Designing a minibinder against an acidic site on a DUF6878 protein

A surface crowded with carboxylates is awkward to bind. Its charged groups are comfortable in water, and a partner that covers them has to replace the interactions they give up. The target here, a DUF6878 domain-containing protein from Sphingorhabdus, presents such a site: an acidic helix beside a glycine-rich stretch of loop and strand, with aromatic side chains among the charges. All structures and binding outcomes described here are computed, and none is measured in the lab.

Target sequence: MNDFSQLAANYLAGQAERSAIADQEIVAMKAVLLPQLAAHGILTVEIRFDGYGDSGAIEEISFFGANGKVMECPDVDVACKGKDAVKLASLLEDFAYEALERHHGGWEINEGAFGELLIDVADASFQLDCNLRFISHDSHSTEL

Starting minibinder, 78 residues: SHKKQEKLNELADILKRPRSQNTLEERVEVGVIVAKEFVKDPSKSSSEIRKIIEENGLKADEYDVFLIRKVLKEYAAL

Computed backbone of the complex, before any changes:
């Protein structure tokens, strides 16, 4: 293998390792989130986010139980393997930001993005819906 | 170490990012608050630390707090 082929292989291996670590972290967080949400009767979580300019944040986290009952976030401590305990709310925050970083890096800068992360507890479904903004223009001409 | 220096460089890069709501001095002060709160209690959330930053008369992007916390966690694990 020549020097250029080896450099490319090393770079690709490094990117693959970073992606695999990120995916493992996301899997680990799901494994903690789902049982805790289920144990407190929560069926759906909606995490709304918005990023624009040079600022990004989670705007709202909503919890729903049976029959669409609005619920509050359970005030409980949770821990991923080998990690310090955090509040469930904090783990949900971290999960959303990890997912945004993994899949939509730069969501908070320039025109940015908005959307939501939807958790269906029964289906073990985590869906990130991200809407990227862009600039367009509409041209008009008027003779005076 | 090389890995530790890499993490410190990442932290510096986050603090140097231009933010319309803060001067560079204010961004450094935000970073200091996040680091202090992380040392006191690594389990504190980004939203809790953002509130502390605002109580100190500063503005903070909650995502920046998350990014700083992530780098600090990785640094601590080395």

In the starting model, the binder's fourth helix lies against the target helix bearing E93, D94, Y97, E98 and E101, while the loop after the binder's first helix reaches target D54. Below, target residues are marked as such, and all others belong to the binder. Each mutant is made from, and compared with, the best design so far, called the reference.

From what the model says, Q21->E likely has little effect on binding. Q21 is a loop residue with no lasting hold on the target. The glutamate puts a negative charge near target D54, and the backbone of S47 loses its hydrogen bond to target E93. Both changes look unfavorable, but seem to be tolerated. The starting design remains the reference.

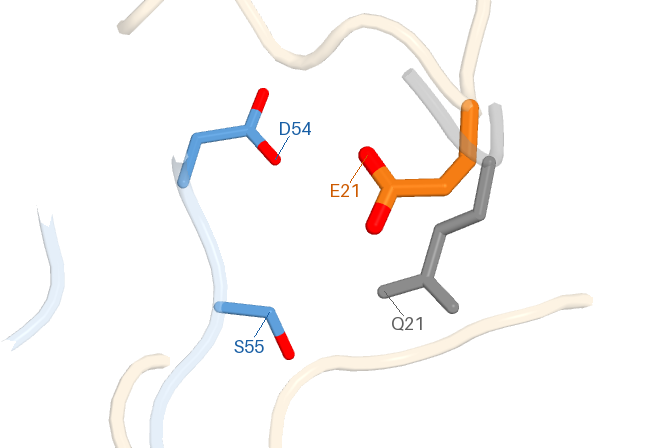
Q21->E near target D54 and S55, with the old side chain gray, the new one orange and target residues blue. Dashes in these pictures mark polar contacts in a single prediction; the text counts only contacts that most of the models share.

The binder next receives R17->L/S43->A/F66->Y, and the predicted outcome is essentially no change. Leucine at loop position 17 gives up the salt bridge to target E108, while alanine at 43 rests against target V86 as serine does. In helix 4, Y66 keeps the packing against target D94 and Y97 and hydrogen-bonds to target E98, which K70 no longer packs against. Gains and losses may cancel, or each may be small. None of these mutations is kept.

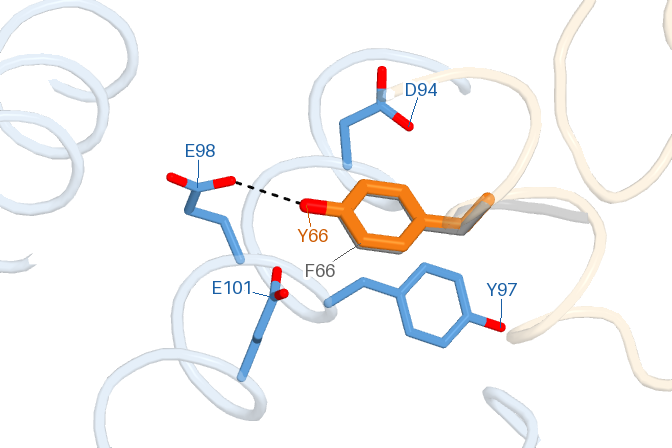
F66->Y beside target D94, Y97, E98 and E101.

If the binder takes on N22->Q, its engagement with the target is predicted to be enhanced. Neither amide makes a steady target contact from this loop position, so the effect is presumably indirect. R17 switches its salt bridge from target E108 to target E101, which also gains a hydrogen bond from Y63 and loses its pairing with K70. R19 settles against target E108 and releases the backbone of target D54. These exchanges offer no obvious cause for the gain. The mutant becomes the reference.

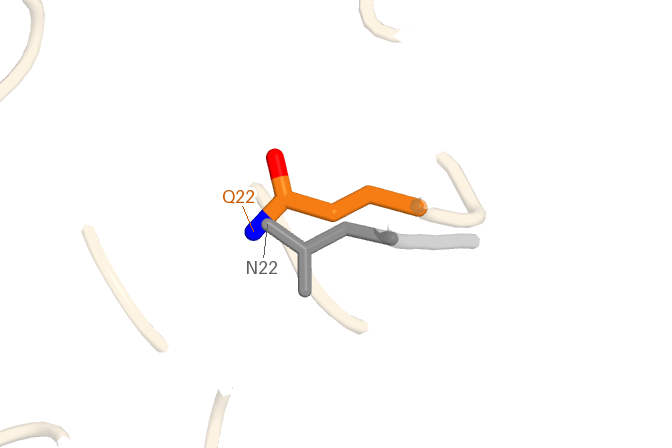
N22->Q, with the old binder laid onto the new pose and no target residue close enough to draw.

In the S46->K mutant, computed recognition of the target is far poorer than in the reference. S46, in helix 3, only grazes target E93 and D94. Lysine might seem a natural partner for those acids, yet the model can no longer place the binder with confidence. One possibility is that this spot lacks room for a long side chain, whatever its charge. S46 stays.

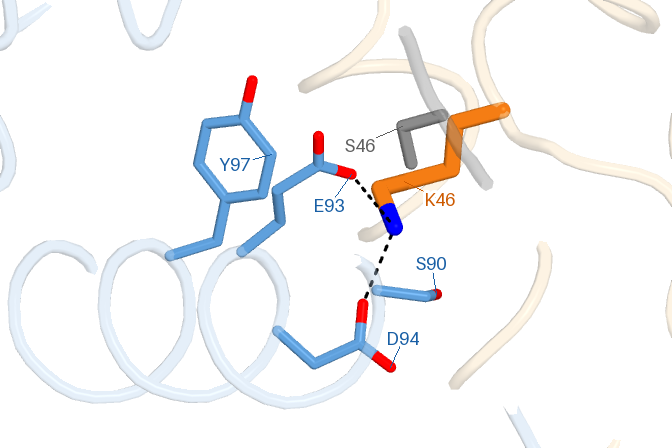
S46->K with target S90, E93, D94 and Y97.

For D61->S, the prediction is improved binding relative to the reference. In the loop leading into helix 4, serine does what aspartate does, lying against target S55 and hydrogen-bonding to the backbone of target G56. Its neighbor E62 also gains a main-chain hydrogen bond with target G56. A small, neutral residue may let the backbones meet more closely without bringing another carboxylate to an acidic surface. S61 is carried forward.

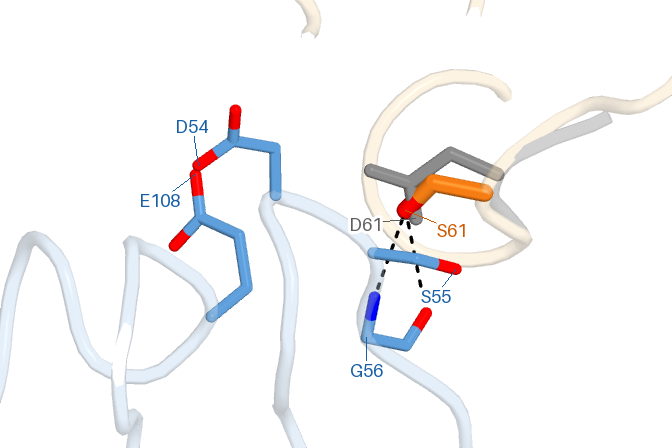
D61->S with target D54, S55, G56 and E108.

The model suggests that S61->K/Y63->F/L67->K leaves binding about where it is. K61 lies against target S55 and G56, but the hydrogen bonds from positions 61 and 62 to target G56 disappear, as does the salt bridge R19 now makes with target E108. D64 gains a hydrogen bond to target S55, and K67 only brushes target E101 and E108. F63 reproduces the tyrosine's backbone bond and its packing against target G56, Y97, W107 and E108, which suggests that the ring matters more than the hydroxyl. The reference is unchanged.

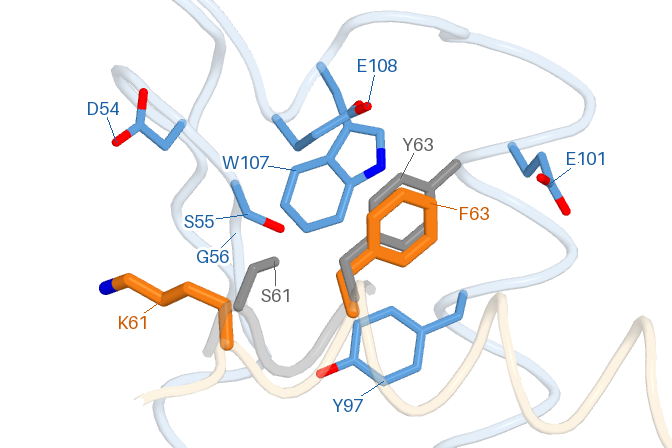
Y63->F and S61->K among target residues including S55, G56, Y97, W107 and E108.

With R19->N/Y63->E/K70->D, the predicted outcome is a steep decline. No reliable pose emerges, so only the old contacts can guide us. In the reference, R19 pairs with target E108, K70 pairs with target E98, and Y63 nestles against target Y97 and W107. Removing those positive charges and the ring while adding carboxylates plausibly replaces attraction with repulsion, though the blame cannot be divided. The mutant is dropped.

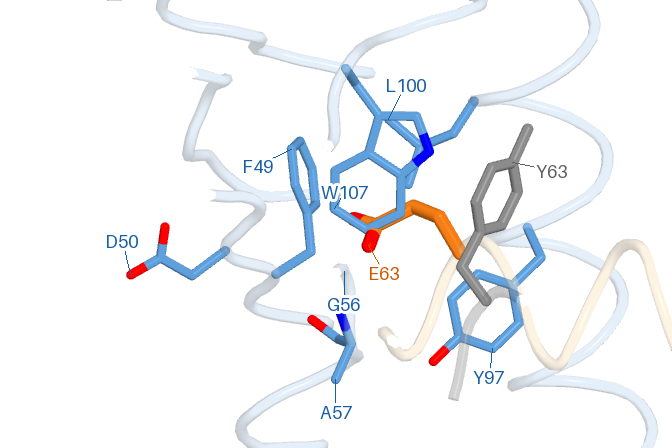
Y63->E laid onto the earlier design's pose, near target residues including G56, A57, Y97 and W107.

If the binder takes on R19->F alone, its engagement is expected to be severely impaired. Arginine lies along target D54 and forms a salt bridge with target E108, whereas phenylalanine finds no steady partner. S47 also loses its backbone hydrogen bond to target E93, although S61 gains contact with target G56. A purely hydrocarbon side chain seems ill suited to this polar patch. R19 is retained.

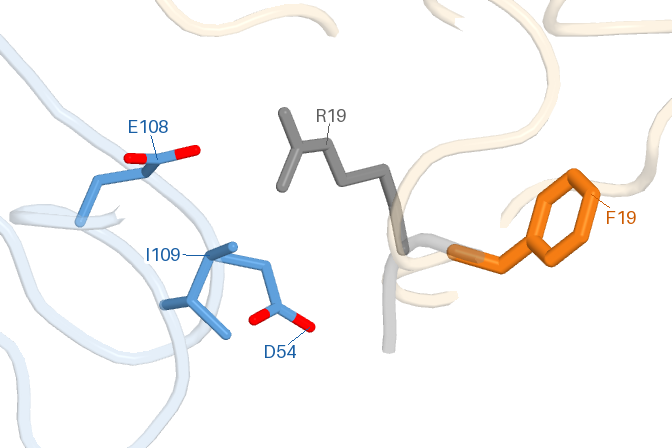
R19->F with target D54, E108 and I109.

In the S46->T/F66->R/K70->Q mutant, modelled recognition is much poorer than in the reference. The complex has no trustworthy arrangement. The mutations remove the ring lying across target D94, Y97 and E98, neutralize the lysine paired with target E98, and add a branched side chain near target E93. Any of these could contribute, and offering the acids an arginine at 66 does not rescue the combination. All three are discarded.

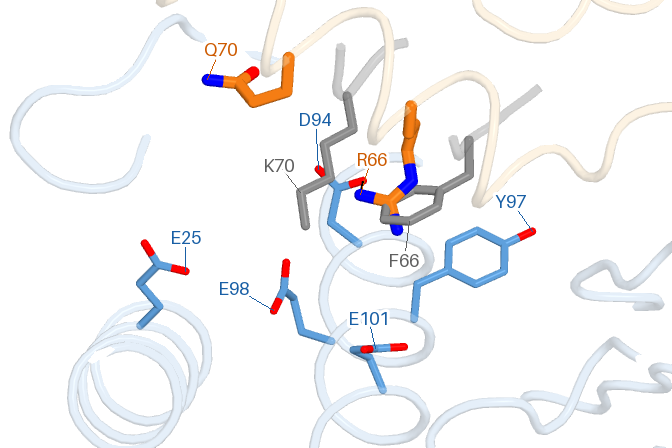
F66->R and K70->Q with target E25, D94, Y97, E98 and E101.

For K16->V/A35->L, the model's call is improved binding. Position 16 is in helix 1 and position 35 in helix 2, and neither holds the target before or after. The only contact change is the loss of the salt bridge from R19 to target E108, so the interface does not explain the gain. The hydrophobic replacements might improve the binder's own packing, but that is conjecture. Both enter the reference.

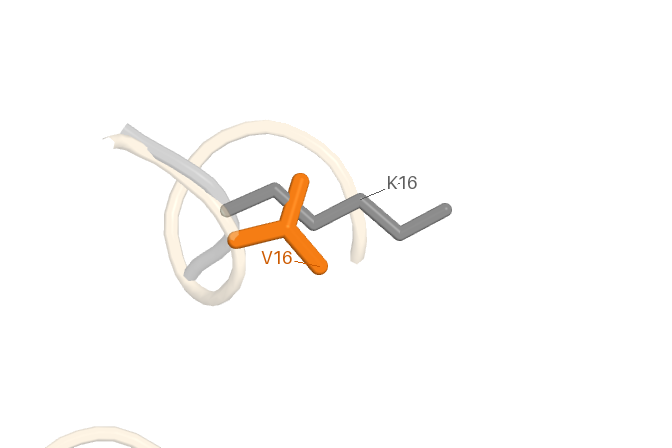
K16->V, with no target residue close enough to draw.

According to the model, E10->Q/R19->H/L58->I likely enhances binding. Position 10 in helix 1 and loop position 58 have no steady target partners in either form. H19 keeps the packing against target D54 and adds a hydrogen bond to its backbone, while S20 and Q21 gain hydrogen bonds to the backbone of target G53. Histidine is compact and, unlike phenylalanine, can hydrogen-bond, which may help seat the loop. Its effect is not isolated, however, and all three mutations are carried forward together.

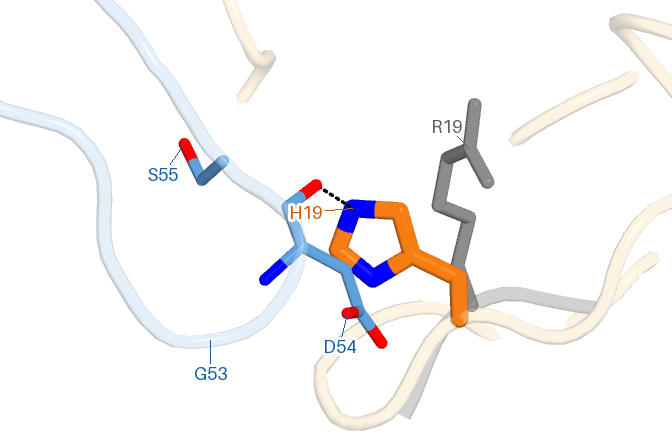
R19->H beside target G53, D54 and S55.

The next change is S20->R/S61->N, and predicted binding stays about level. R20 keeps its backbone bond to target D54, but trades serine's other hydrogen bonds to target G53 and D54 for packing, a hydrogen bond to target N110 and a salt bridge with target E111. N61 bonds to the backbone of target D54 as well as target G56, while H19 and Q21 gain bonds to target S55 and Y52, respectively. The added polar contacts may only repay the cost of shedding water and ordering side chains. The reference stands.

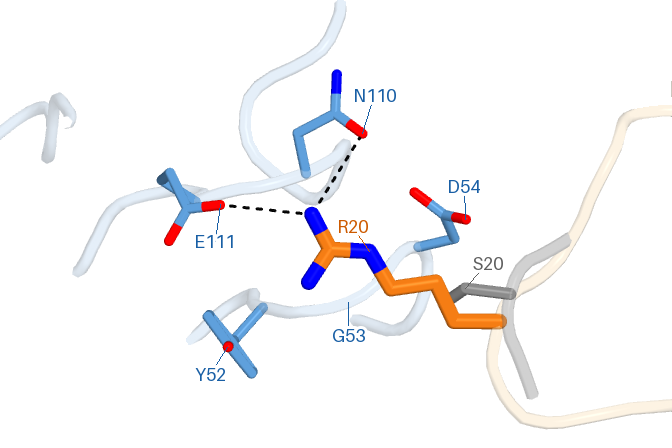
S20->R with target Y52, G53, D54, N110 and E111.

If the binder takes on S43->L, its engagement is expected to be preserved. The larger loop residue touches target D84 in addition to target V86, and K70 gains packing against target E101. With serine, alanine and leucine all accommodated, position 43 appears permissive, with little to gain from extra bulk. The mutation is not adopted.

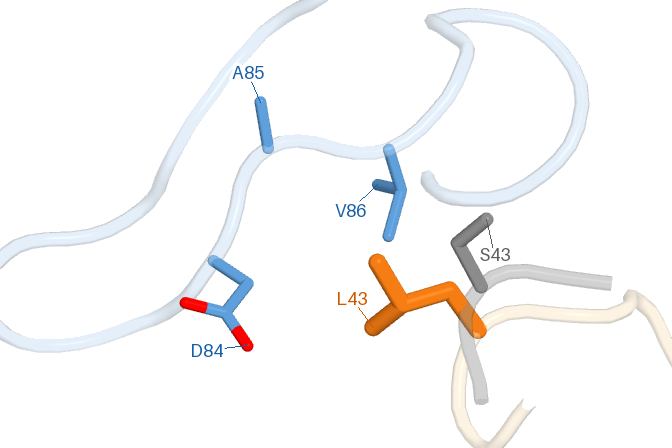
S43->L with target D84, A85 and V86.

In the H19->R/Y63->L/K70->D mutant, predicted recognition falls far below that of the reference. The model settles on no convincing pose. Arginine serves at 19 in earlier references, so suspicion falls mainly on the other mutations. Leucine lacks the flat face that Y63 offers target Y97 and W107, and aspartate puts a negative charge where K70 bridges target E98 and E101. As before, positions 63 and 70 change together, so their effects cannot be separated. The mutant is set aside.

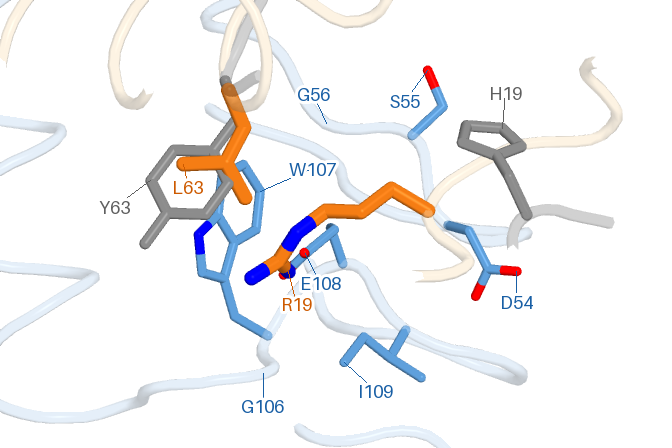
Y63->L and H19->R laid onto the earlier design's pose, near target residues including D54, G56, W107 and E108.

For E62->L/F66->T/R69->D, the prediction is greatly weakened binding. The binder's placement is again uncertain. In the reference, E62 sits close to the like charge of target E93, but it also packs against target A57 and Y97 and hydrogen-bonds to the latter, a bond that leucine's side chain cannot make. Threonine offers less packing surface than F66, and aspartate reverses the charge that R69 presents to target D94. Helix 4 probably suffers in several ways at once, and nothing is kept.

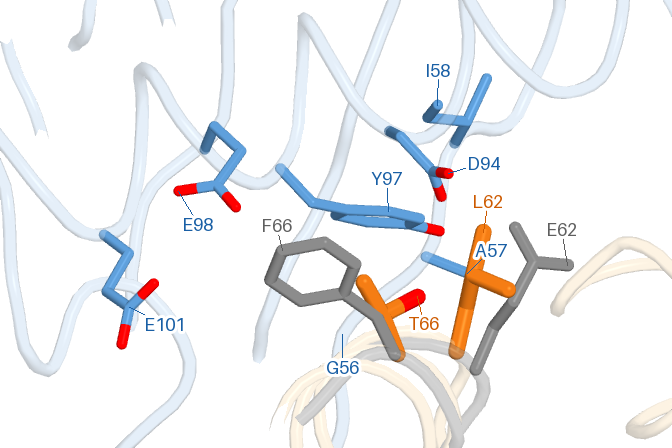
E62->L and F66->T laid onto the earlier design's pose, near target residues including A57, D94, Y97 and E98.

From what the model says, A60->I/S61->R/K70->R likely diminishes binding sharply. I60, like alanine, hardly reaches target S55, and R70 keeps the salt bridges to target E98 and E101. R61 spreads over target D54, S55, G56 and E108 and pairs with that aspartate, but gives up the hydrogen bond to target G56. Y63 also loses its packing against target G56, and S20 its bond to target G53. The added bulk may disturb the fit along the target backbone, though lysine at 61 is tolerated in an earlier mutant, so the cause remains unclear. The reference holds.

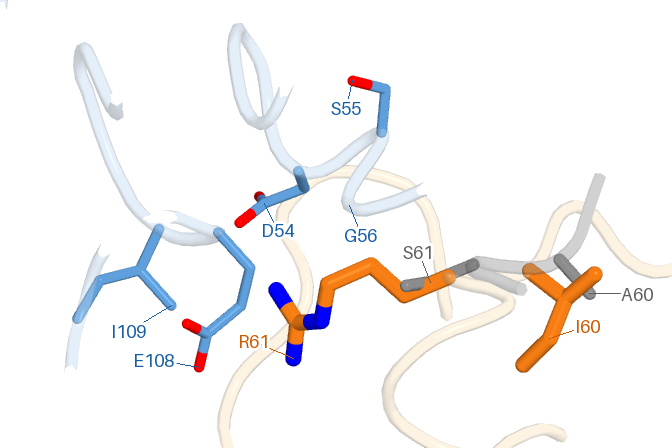
S61->R and A60->I with target D54, S55, G56, E108 and I109.

The binder is given R69->Y, and the computed outcome is a large decline. The salt bridge from helix 4 to target D94 vanishes, and tyrosine makes no lasting contact in its place. H19 and S20 lose their bonds to the backbone of target D54 and G53, and S43 leaves target V86. New contacts form from E6 to target R18, L67 to target E101 and K70 to target E25, suggesting that the binder shifts without the arginine to anchor it. R69 stays.

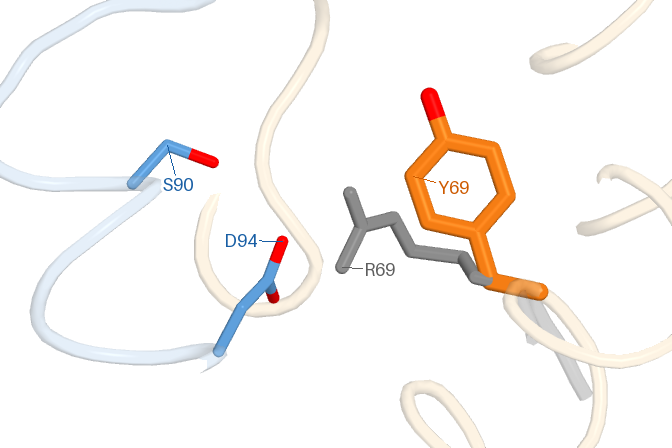
R69->Y with target S90 and D94.

The best design overall carries E10->Q/K16->V/R19->H/N22->Q/A35->L/L58->I/D61->S. Its interface is modelled with confidence, and it is predicted to bind far better than the starting design.

Final sequence: SHKKQEKLNQLADILVRPHSQQTLEERVEVGVIVLKEFVKDPSKSSSEIRKIIEENGIKASEYDVFLIRKVLKEYAAL

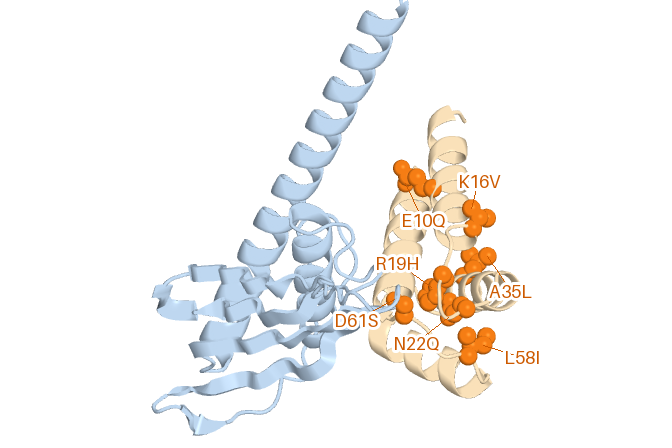
The whole final complex, with the target pale blue, the binder pale orange and the side chains that differ from the start as orange spheres.

The predictions favor a binder whose fourth helix combines aromatic packing with well-placed positive charge. Tyrosine or phenylalanine serves at 63, against target Y97 and W107, and at 66, across target D94, Y97 and E98. Around them, R69 and K73 pair with target D94, and K70 with target E98 and E101. The evidence is most direct for R69, since 63, 66 and 70 change only in combinations and K73 is untested.

Along the target's glycine-rich stretch, the predictions favor polar residues that hydrogen-bond to backbone: H19, S20 and Q21 at target G53 and D54, and serine rather than aspartate at 61, by target G56. Q22 and the V16/L35 pair also help, without steady target contacts, while position 43 is forgiving. The things to avoid are phenylalanine at 19, lysine at 46, loss of the arginine at 69, and combinations that strip the rings from helix 4 or turn its basic residues acidic. Even on this acidic target, extra positive charge brings no predicted gain in these mutants, so the better course is to preserve the existing salt bridges and the close backbone fit.